The target was a cytosolic protein from Lacticaseibacillus.

Target sequence: METYNDVLKLLKRYGTYVHLGKRLYDMELVAIELDRLHKTGLLENSDYARAKIILNHAHEEEVRNPLKLTTRRKDTDDR

Starting nanobody, numbered sequentially along the chain: QVQLVESGGGLVQPGGSLRLSCAASGSTFITLVTGWYRQAPGKQRELVAHITILGHTNYADSVKGRFTISRDNAKNTVYLQMNSLKPEDTAVYYCNEERVERRGGIYYPVEEYDSWGQGTQVTVSS

The predicted pose of the binder on its target:
Amino acid sequence: METYNDVLKLLKRYGTYVHLGKRLYDMELVAIELDRLHKTGLLENSDYARAKIILNHAHEEEVRNPLKLTTRRKDTDDR
Amino acid sequence: QVQLVESGGGLVQPGGSLRLSCAASGSTFITLVTGWYRQAPGKQRELVAHITILGHTNYADSVKGRFTISRDNAKNTVYLQMNSLKPEDTAVYYCNEERVERRGGIYYPVEEYDSWGQGTQVTVSS
């Protein structure tokens, strides 16, 4: 497990699918789901620790590059 | 059904402070982001600040350093602390949310309403 997509595949194996199309919001929901699976004992500690590291790195990159964030104002799909 | 209620507006002197509240009630939906917006007469509504589900914040340049957005998850309430208020901050302030539903492990956007509430008037008079 090396990439953000691998973290998504991991969640999918546990029946969770996160794809709203807005990367920052998706990543924040993924973090919540990882924490939930770990807290309930469904996710092994090693998988949780690895997924958390990958996710935190991807999330920090997304926050640092706010121009990649789709704004709601110009999104015609909302209208 | 989610209802958002803005409160905390009023008349204040320049340099004064106000705290706005955005309270949500009756929701089973998950809030991704809450934003404060403002609209002065004859102007377009503009984003003032927003806060994401994990607490990341962003501010319009005109309010950076003066306004602080925060969330109390236990009360399902988002606040806008406004300090060092200026006459140019005079507007009706609105909150709005982007929401999702978690159903069977899958997240779906909730675009149920495209309407704004009444808002709360903030007046900064010299």

All structures and changes in binding described here were predicted by computation, and none was measured.

The first step was L54T, and what it produced was weaker predicted binding. Leu54, in CDR2, had rested against the target's Glu28 and Ile32 while its backbone hydrogen-bonded to Glu28. Threonine kept that bond and added another to Glu28, but lost Ile32, and the pose shifted. The extra polar contact apparently did not compensate for a smaller hydrophobic side chain, and the starting design remained the parent.

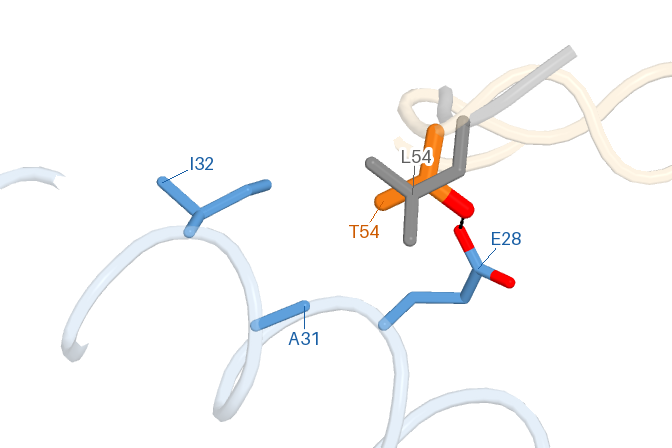
L54T beside the target's Glu28, Ala31 and Ile32, with the old side chain gray, the new one orange and target residues blue. These views use one predicted model apiece and draw its polar contacts as dashes; the text counts only contacts that most of the models share.

According to the structural model, L32Y/D114G left binding about the same. The binder's Leu32, in CDR1, had sat among the target's Leu20, Tyr25 and Leu29, and tyrosine retained the first two. Position 114, in CDR3, made no steady contact as either aspartate or glycine. The largely hydrophobic patch seemed able to accommodate a ring, but the pair was not kept.

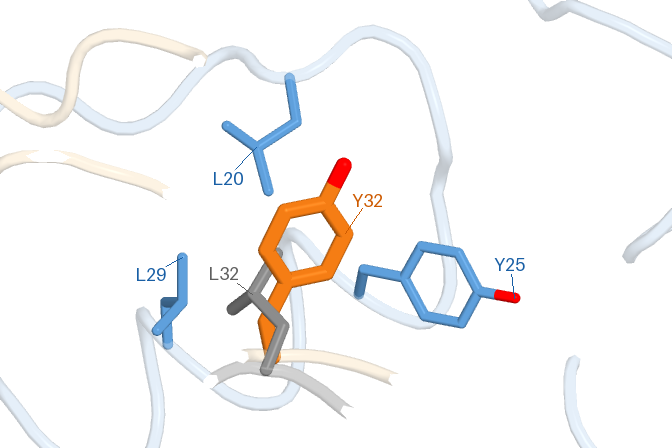
L32Y with the target's Leu20, Tyr25 and Leu29.

When introduced into the starting design, L54M impaired predicted binding. Methionine preserved the backbone bond to the target's Glu28 but exchanged the contact with its Ile32 for one with His59, in an altered pose. Since threonine had also fallen short, hydrophobicity and the branched shape of leucine probably both counted here. Leu54 stayed.

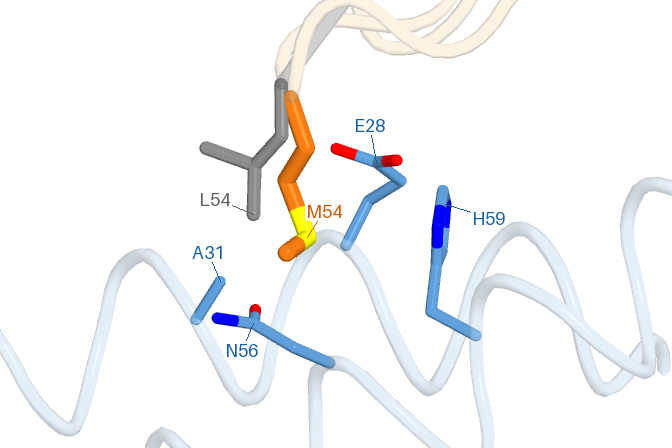
L54M with the target's Glu28, Ala31, Asn56 and His59, the old binder superimposed on the new pose.

What L32I produced in the model was tighter binding. Isoleucine held on to the target's Tyr25 and Leu29 and gave up Leu20. The nanobody also repositioned, bringing its framework Leu47 against the target's Leu69. The two side chains differ only in where they branch, so the benefit may have come from how the whole binder settled. This variant became the parent.

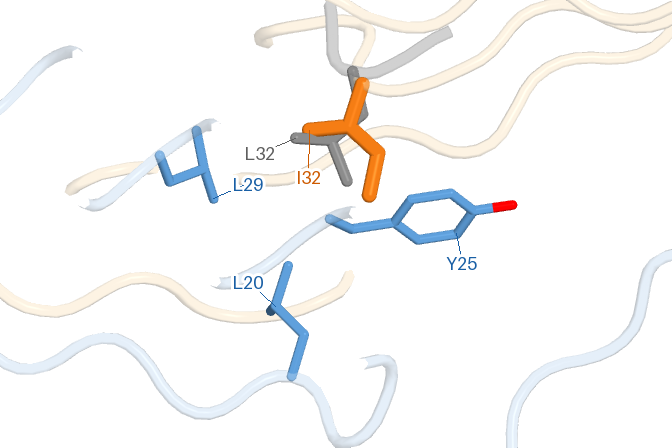
L32I with the target's Leu20, Tyr25 and Leu29.

The model indicated that H56V/P109Y increased binding. In CDR2, His56 had contacted the target's His59 and Val63, whereas valine lay against Leu24 and Val63, a good nonpolar match. In CDR3, Pro109 had only grazed the target's Leu20, while tyrosine leaned on both Leu20 and Arg72. As the pose moved, framework Tyr37 gained a hydrogen bond to the target's Thr71 and contacts with Arg73 and Thr76. This step could not apportion the credit, and both mutations were carried forward.

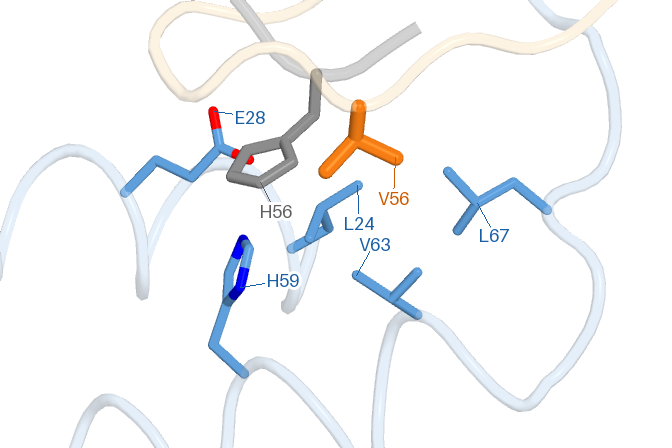
H56V with the target's Leu24, Glu28, His59, Val63 and Leu67.

Introduced into this new parent, Y109Q weakened predicted binding. Glutamine lost the target's Arg72 and scarcely reached Leu20, and the binder's Tyr37 came away from the target's Thr71 and Arg73. A broad ring presumably covered Leu20 better than a flexible polar chain could. The result showed that the tyrosine contributed in its own right, and it was retained.

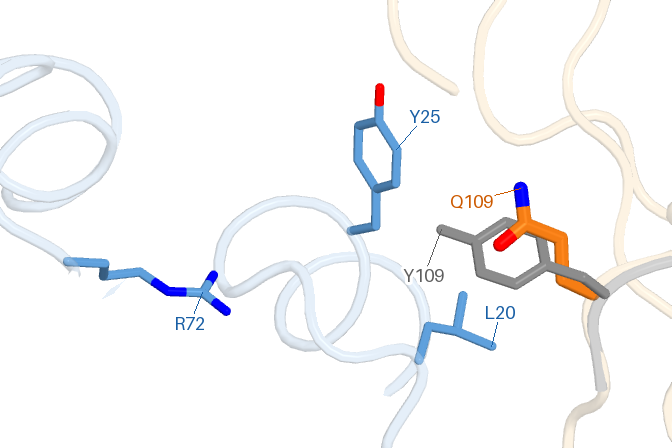
Y109Q with the target's Leu20, Tyr25 and Arg72.

The triple mutation I53L/R99L/Y108G produced tighter predicted binding. Leu53, like the isoleucine before it, bonded through its backbone to the target's Glu28 and touched the target's Ile32. In CDR3, R99L removed a positive charge from near the target's Arg73, and position 108 only brushed Leu20 with or without its ring. The binder's Ile30 now reached the target's Leu29, and Tyr107 reached Thr16, although Tyr37 lost its bond to Thr71. Relief of charge repulsion was a plausible contributor, but no mutation was isolated. All three passed into the parent.

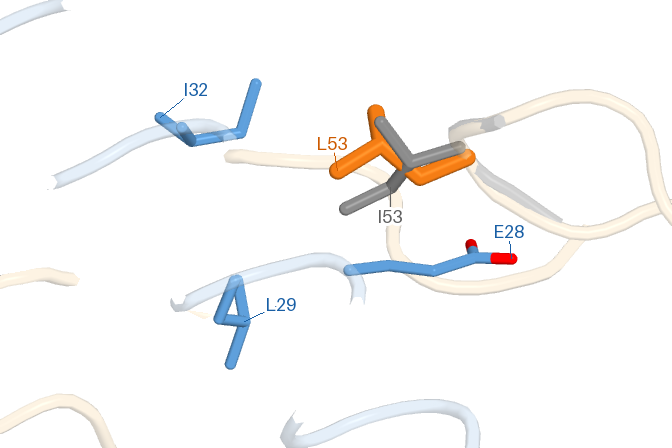
I53L with the target's Glu28, Leu29 and Ile32.

According to the structural model, Y107P sharply decreased binding. Tyr107, in CDR3, had lain across the target's Thr16, Val18, Leu29 and Glu33, hydrogen-bonded to Glu33, and paired backbone to backbone with Tyr17. Proline, lacking both the aromatic ring and a backbone NH, merely skimmed Gly15 and Arg36. The pose shifted, the binder's Gly105 and Ile106 left Tyr17, and Tyr109 left Leu20. Tyr107 thus appeared to anchor this stretch of the loop, and it stayed.

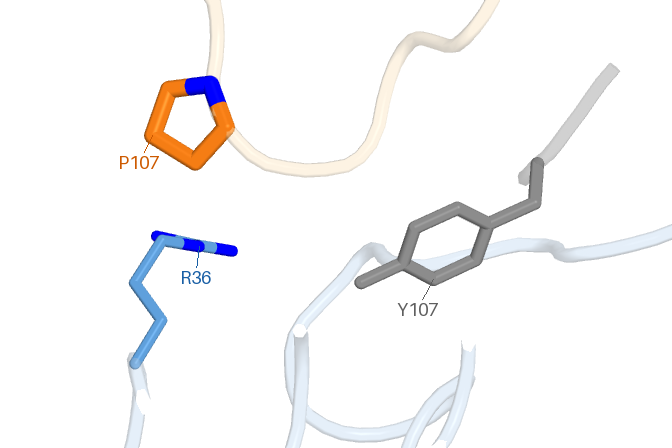
Y107P with the target's Arg36, the old binder superimposed on the new pose.

When added to the parent, Y59W/R102Y impaired predicted binding. In CDR2, tryptophan lost the faint contact Tyr59 had made with the target's Leu69. In CDR3, Tyr102 still hydrogen-bonded to the target's Thr16, but lacked the arginine's salt bridge to Glu33 and its contact with Arg36. The lost salt bridge was the likelier cause, even though a like charge had been removed from beside Arg36. Neither mutation was kept.

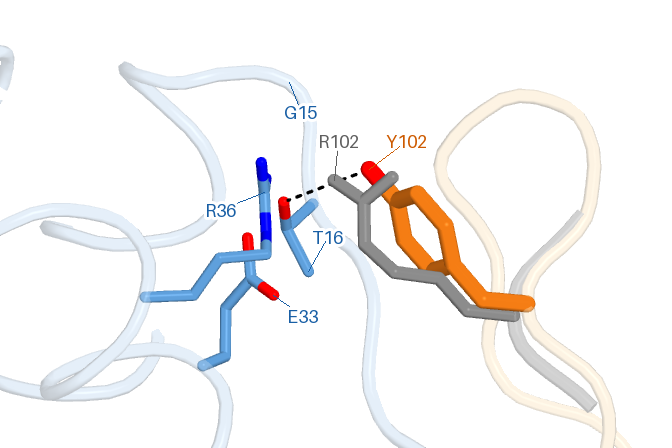
R102Y with the target's Gly15, Thr16, Glu33 and Arg36.

What Y107N/D114E produced was far weaker predicted binding. Asn107 made only glancing contact with the target's Gly15 and Tyr17, and Glu114 lost the aspartate's slight touch on Arg72. As with proline, the pose changed and the binder's Gly105 and Ile106 parted from Tyr17. Asparagine has a normal backbone NH, which suggested that the pairing also needed a suitable side chain to hold it in place. The parent was unchanged.

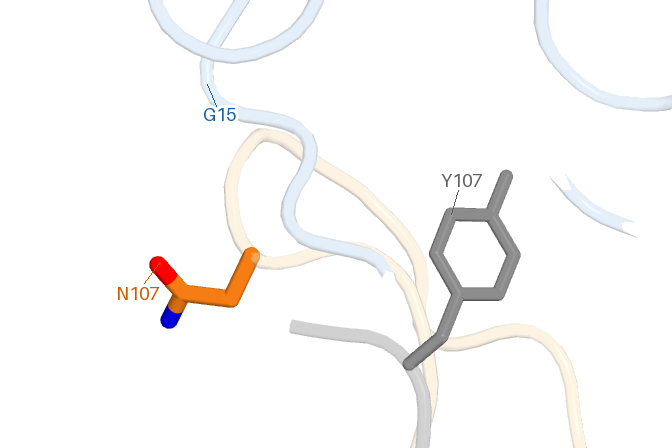
Y107N with the target's Gly15, the old binder superimposed on the new pose.

In the model, L53V/Y107L/Y109H greatly decreased binding. Val53 kept its position's contacts and also touched the target's Glu28, while His109 still met Leu20. Leu107 preserved the backbone pairing with the target's Tyr17 and the contacts with Leu29 and Glu33, but lost Thr16, Val18 and the hydrogen bond to Glu33. That pointed to the reach and hydroxyl of tyrosine, although the other two mutations could have shared the blame. The variant was dropped.

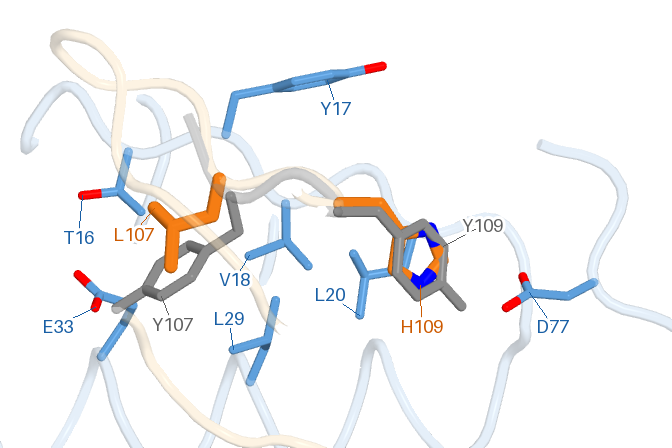
Y107L and Y109H with the target's Thr16, Tyr17, Val18, Leu20, Leu29, Glu33 and Asp77.

When introduced into the parent, N96Y/Y107F severely impaired predicted binding. The model could not place this variant reliably, so its contacts offered no explanation. Phenylalanine lacks the hydroxyl that could bond to the target's Glu33, but Asn96, which had made no steady target contact, was also replaced by a bulky ring that might have disturbed the base of CDR3. The two effects could not be separated, and neither mutation was kept.

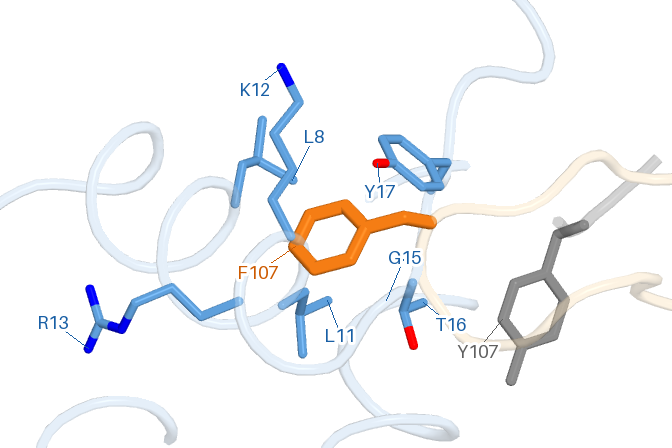
Y107F, superimposed on the earlier design's pose, with the target's Leu8, Leu11, Lys12, Arg13, Gly15, Thr16 and Tyr17.

The combination L54I/V56Y/Y109D produced much weaker predicted binding, again without a trustworthy pose. In the parent, Leu54 had met the target's Glu28, Val56 its Leu24 and Val63, and Tyr109 its Leu20. Tyrosine might have crowded the valine's site, and aspartate would be a poor partner for a leucine, but these were only chemical guesses. The parent stood.

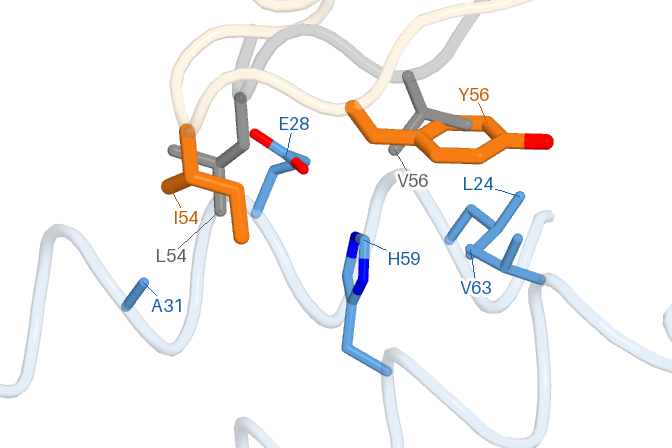
L54I and V56Y with the target's Leu24, Glu28, Ala31, His59 and Val63.

According to the structural model, I32L/Y109P, which restored two starting residues, greatly decreased binding. The binder's Leu32 still touched the target's Tyr25 and Leu29, but Pro109 hardly reached Leu20. In the shifted pose, the binder's Ile30 lost the target's Leu29 and Val100 lost Leu20. Thinner coverage of this hydrophobic patch fitted the earlier single mutations at both positions, and Ile32 and Tyr109 remained in the binder.

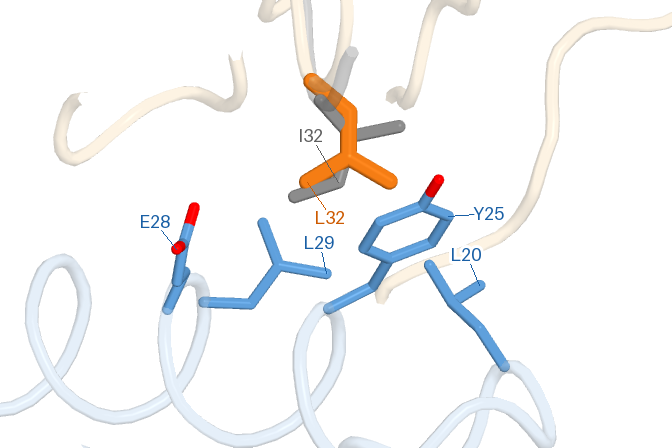
I32L with the target's Leu20, Tyr25, Glu28 and Leu29.

Introduced together, R102G/Y107Q/E112L badly impaired predicted binding. Gly102 gave up all the arginine's contacts, including the salt bridge to the target's Glu33, and Gln107 only grazed Gly15 and Tyr17. The interface rearranged: the binder's Tyr109 took over the backbone pairing with Tyr17, and Leu112, at a position that had made no steady contact, met the target's Tyr25 and Arg73. These gains apparently could not replace both of the side chains that had held Glu33, and the variant was discarded.

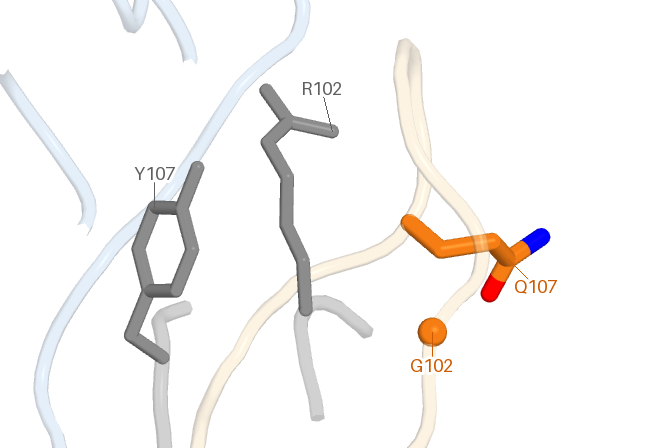
Y107Q and R102G, with the old binder superimposed on the new pose and no target residue near enough to draw.

What H50M/E98Q produced was essentially unaltered predicted binding. His50, in CDR2, and Glu98, in CDR3, had made only marginal contacts. Met50 lay along the target's Leu69, Thr70 and Thr71, and Gln98 hydrogen-bonded to the backbone of Thr71, which also engaged the binder's Val33, Tyr37 and Leu47. The contacts did not explain why so much added interaction brought no benefit. The pair was not adopted.

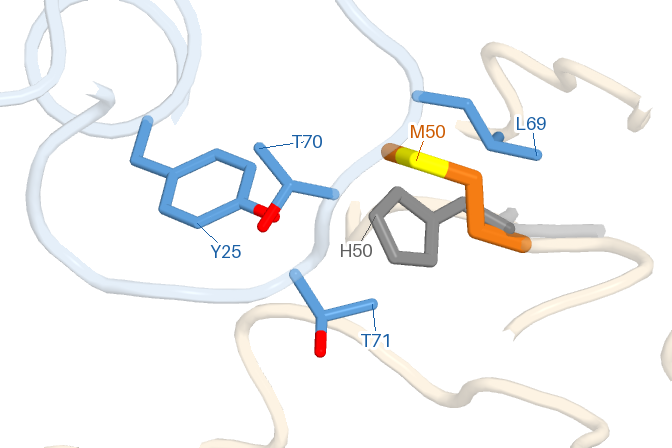
H50M with the target's Tyr25, Leu69, Thr70 and Thr71.

The model indicated that D114E alone left binding about the same. Glutamate kept the negative charge and lost only a tenuous contact with the target's Arg72, so Asp114 stayed. This neutral result implied that the large loss with Y107N/D114E had come mainly from replacing the tyrosine.

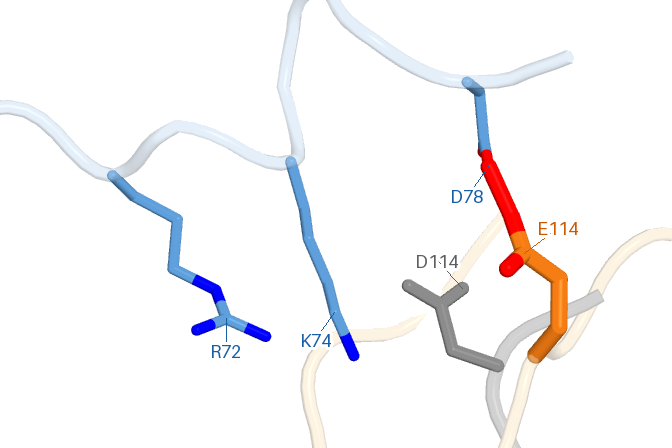
D114E with the target's Arg72, Lys74 and Asp78.

When introduced into the parent, I32D strongly impaired predicted binding. Aspartate kept the target's Tyr25 but lost Leu29, as did the binder's Ile30, and new contacts between the binder's Glu98 and the target's Arg73 did not compensate. Tyrosine at this position had also lost Leu29 without evident harm, so the likelier cost was putting a charge against a hydrophobic surface. The isoleucine was retained.

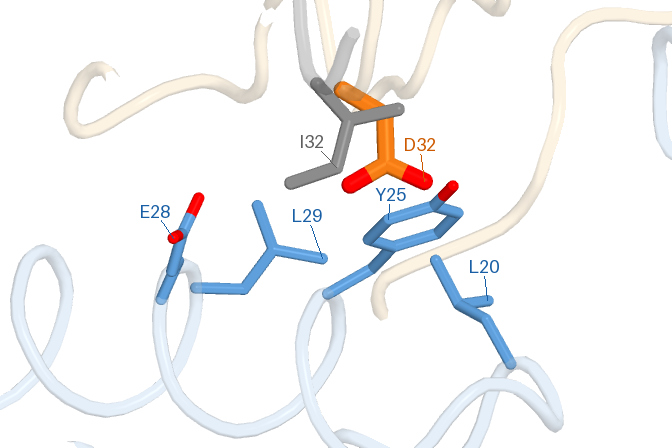
I32D with the target's Leu20, Tyr25, Glu28 and Leu29.

The best design overall therefore carried L32I/I53L/H56V/R99L/Y108G/P109Y. It had a confidently modelled interface and was predicted to bind far better than the starting nanobody.

Final sequence: QVQLVESGGGLVQPGGSLRLSCAASGSTFITIVTGWYRQAPGKQRELVAHITLLGVTNYADSVKGRFTISRDNAKNTVYLQMNSLKPEDTAVYYCNEELVERRGGIYGYVEEYDSWGQGTQVTVSS

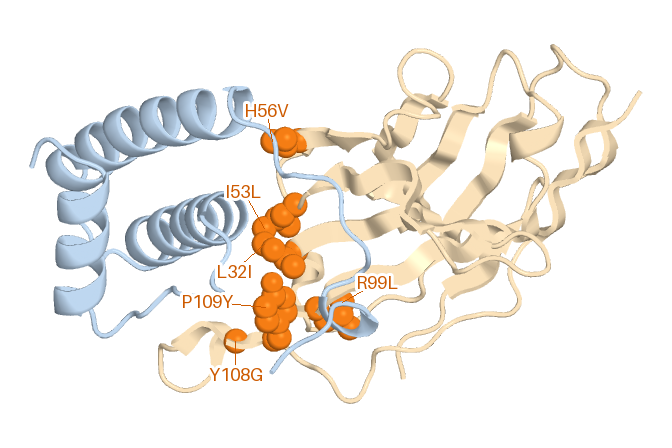
The final complex, with the target pale blue, the binder pale orange and the side chains that differ from the start as orange spheres.

Taken together, the predictions favored a CDR3 anchored by Tyr107, with its ring over the target's Val18 and Leu29, a hydrogen bond to Glu33, and its backbone, along with that of Gly105, paired with Tyr17. Every variant that replaced it fared far worse, although only proline was tried alone. Arginine at binder position 102 also appeared useful as a second partner for Glu33.

Over the target's Leu20, Tyr25 and Leu29, the predictions favored hydrophobic cover from isoleucine at binder position 32 and tyrosine at 109, supported by Ile30, Val33 and Val100. In CDR2, the preferred arrangement had the backbones of Leu53 and Leu54 bonded to the target's Glu28, and a compact Val56 against its Leu24 and Val63. The changes to avoid were a negative charge at binder position 32, glutamine or proline at 109, and threonine or methionine at 54. Position 114 tolerated the replacements tried, and further contacts around the target's Thr71 brought no predicted gain in themselves.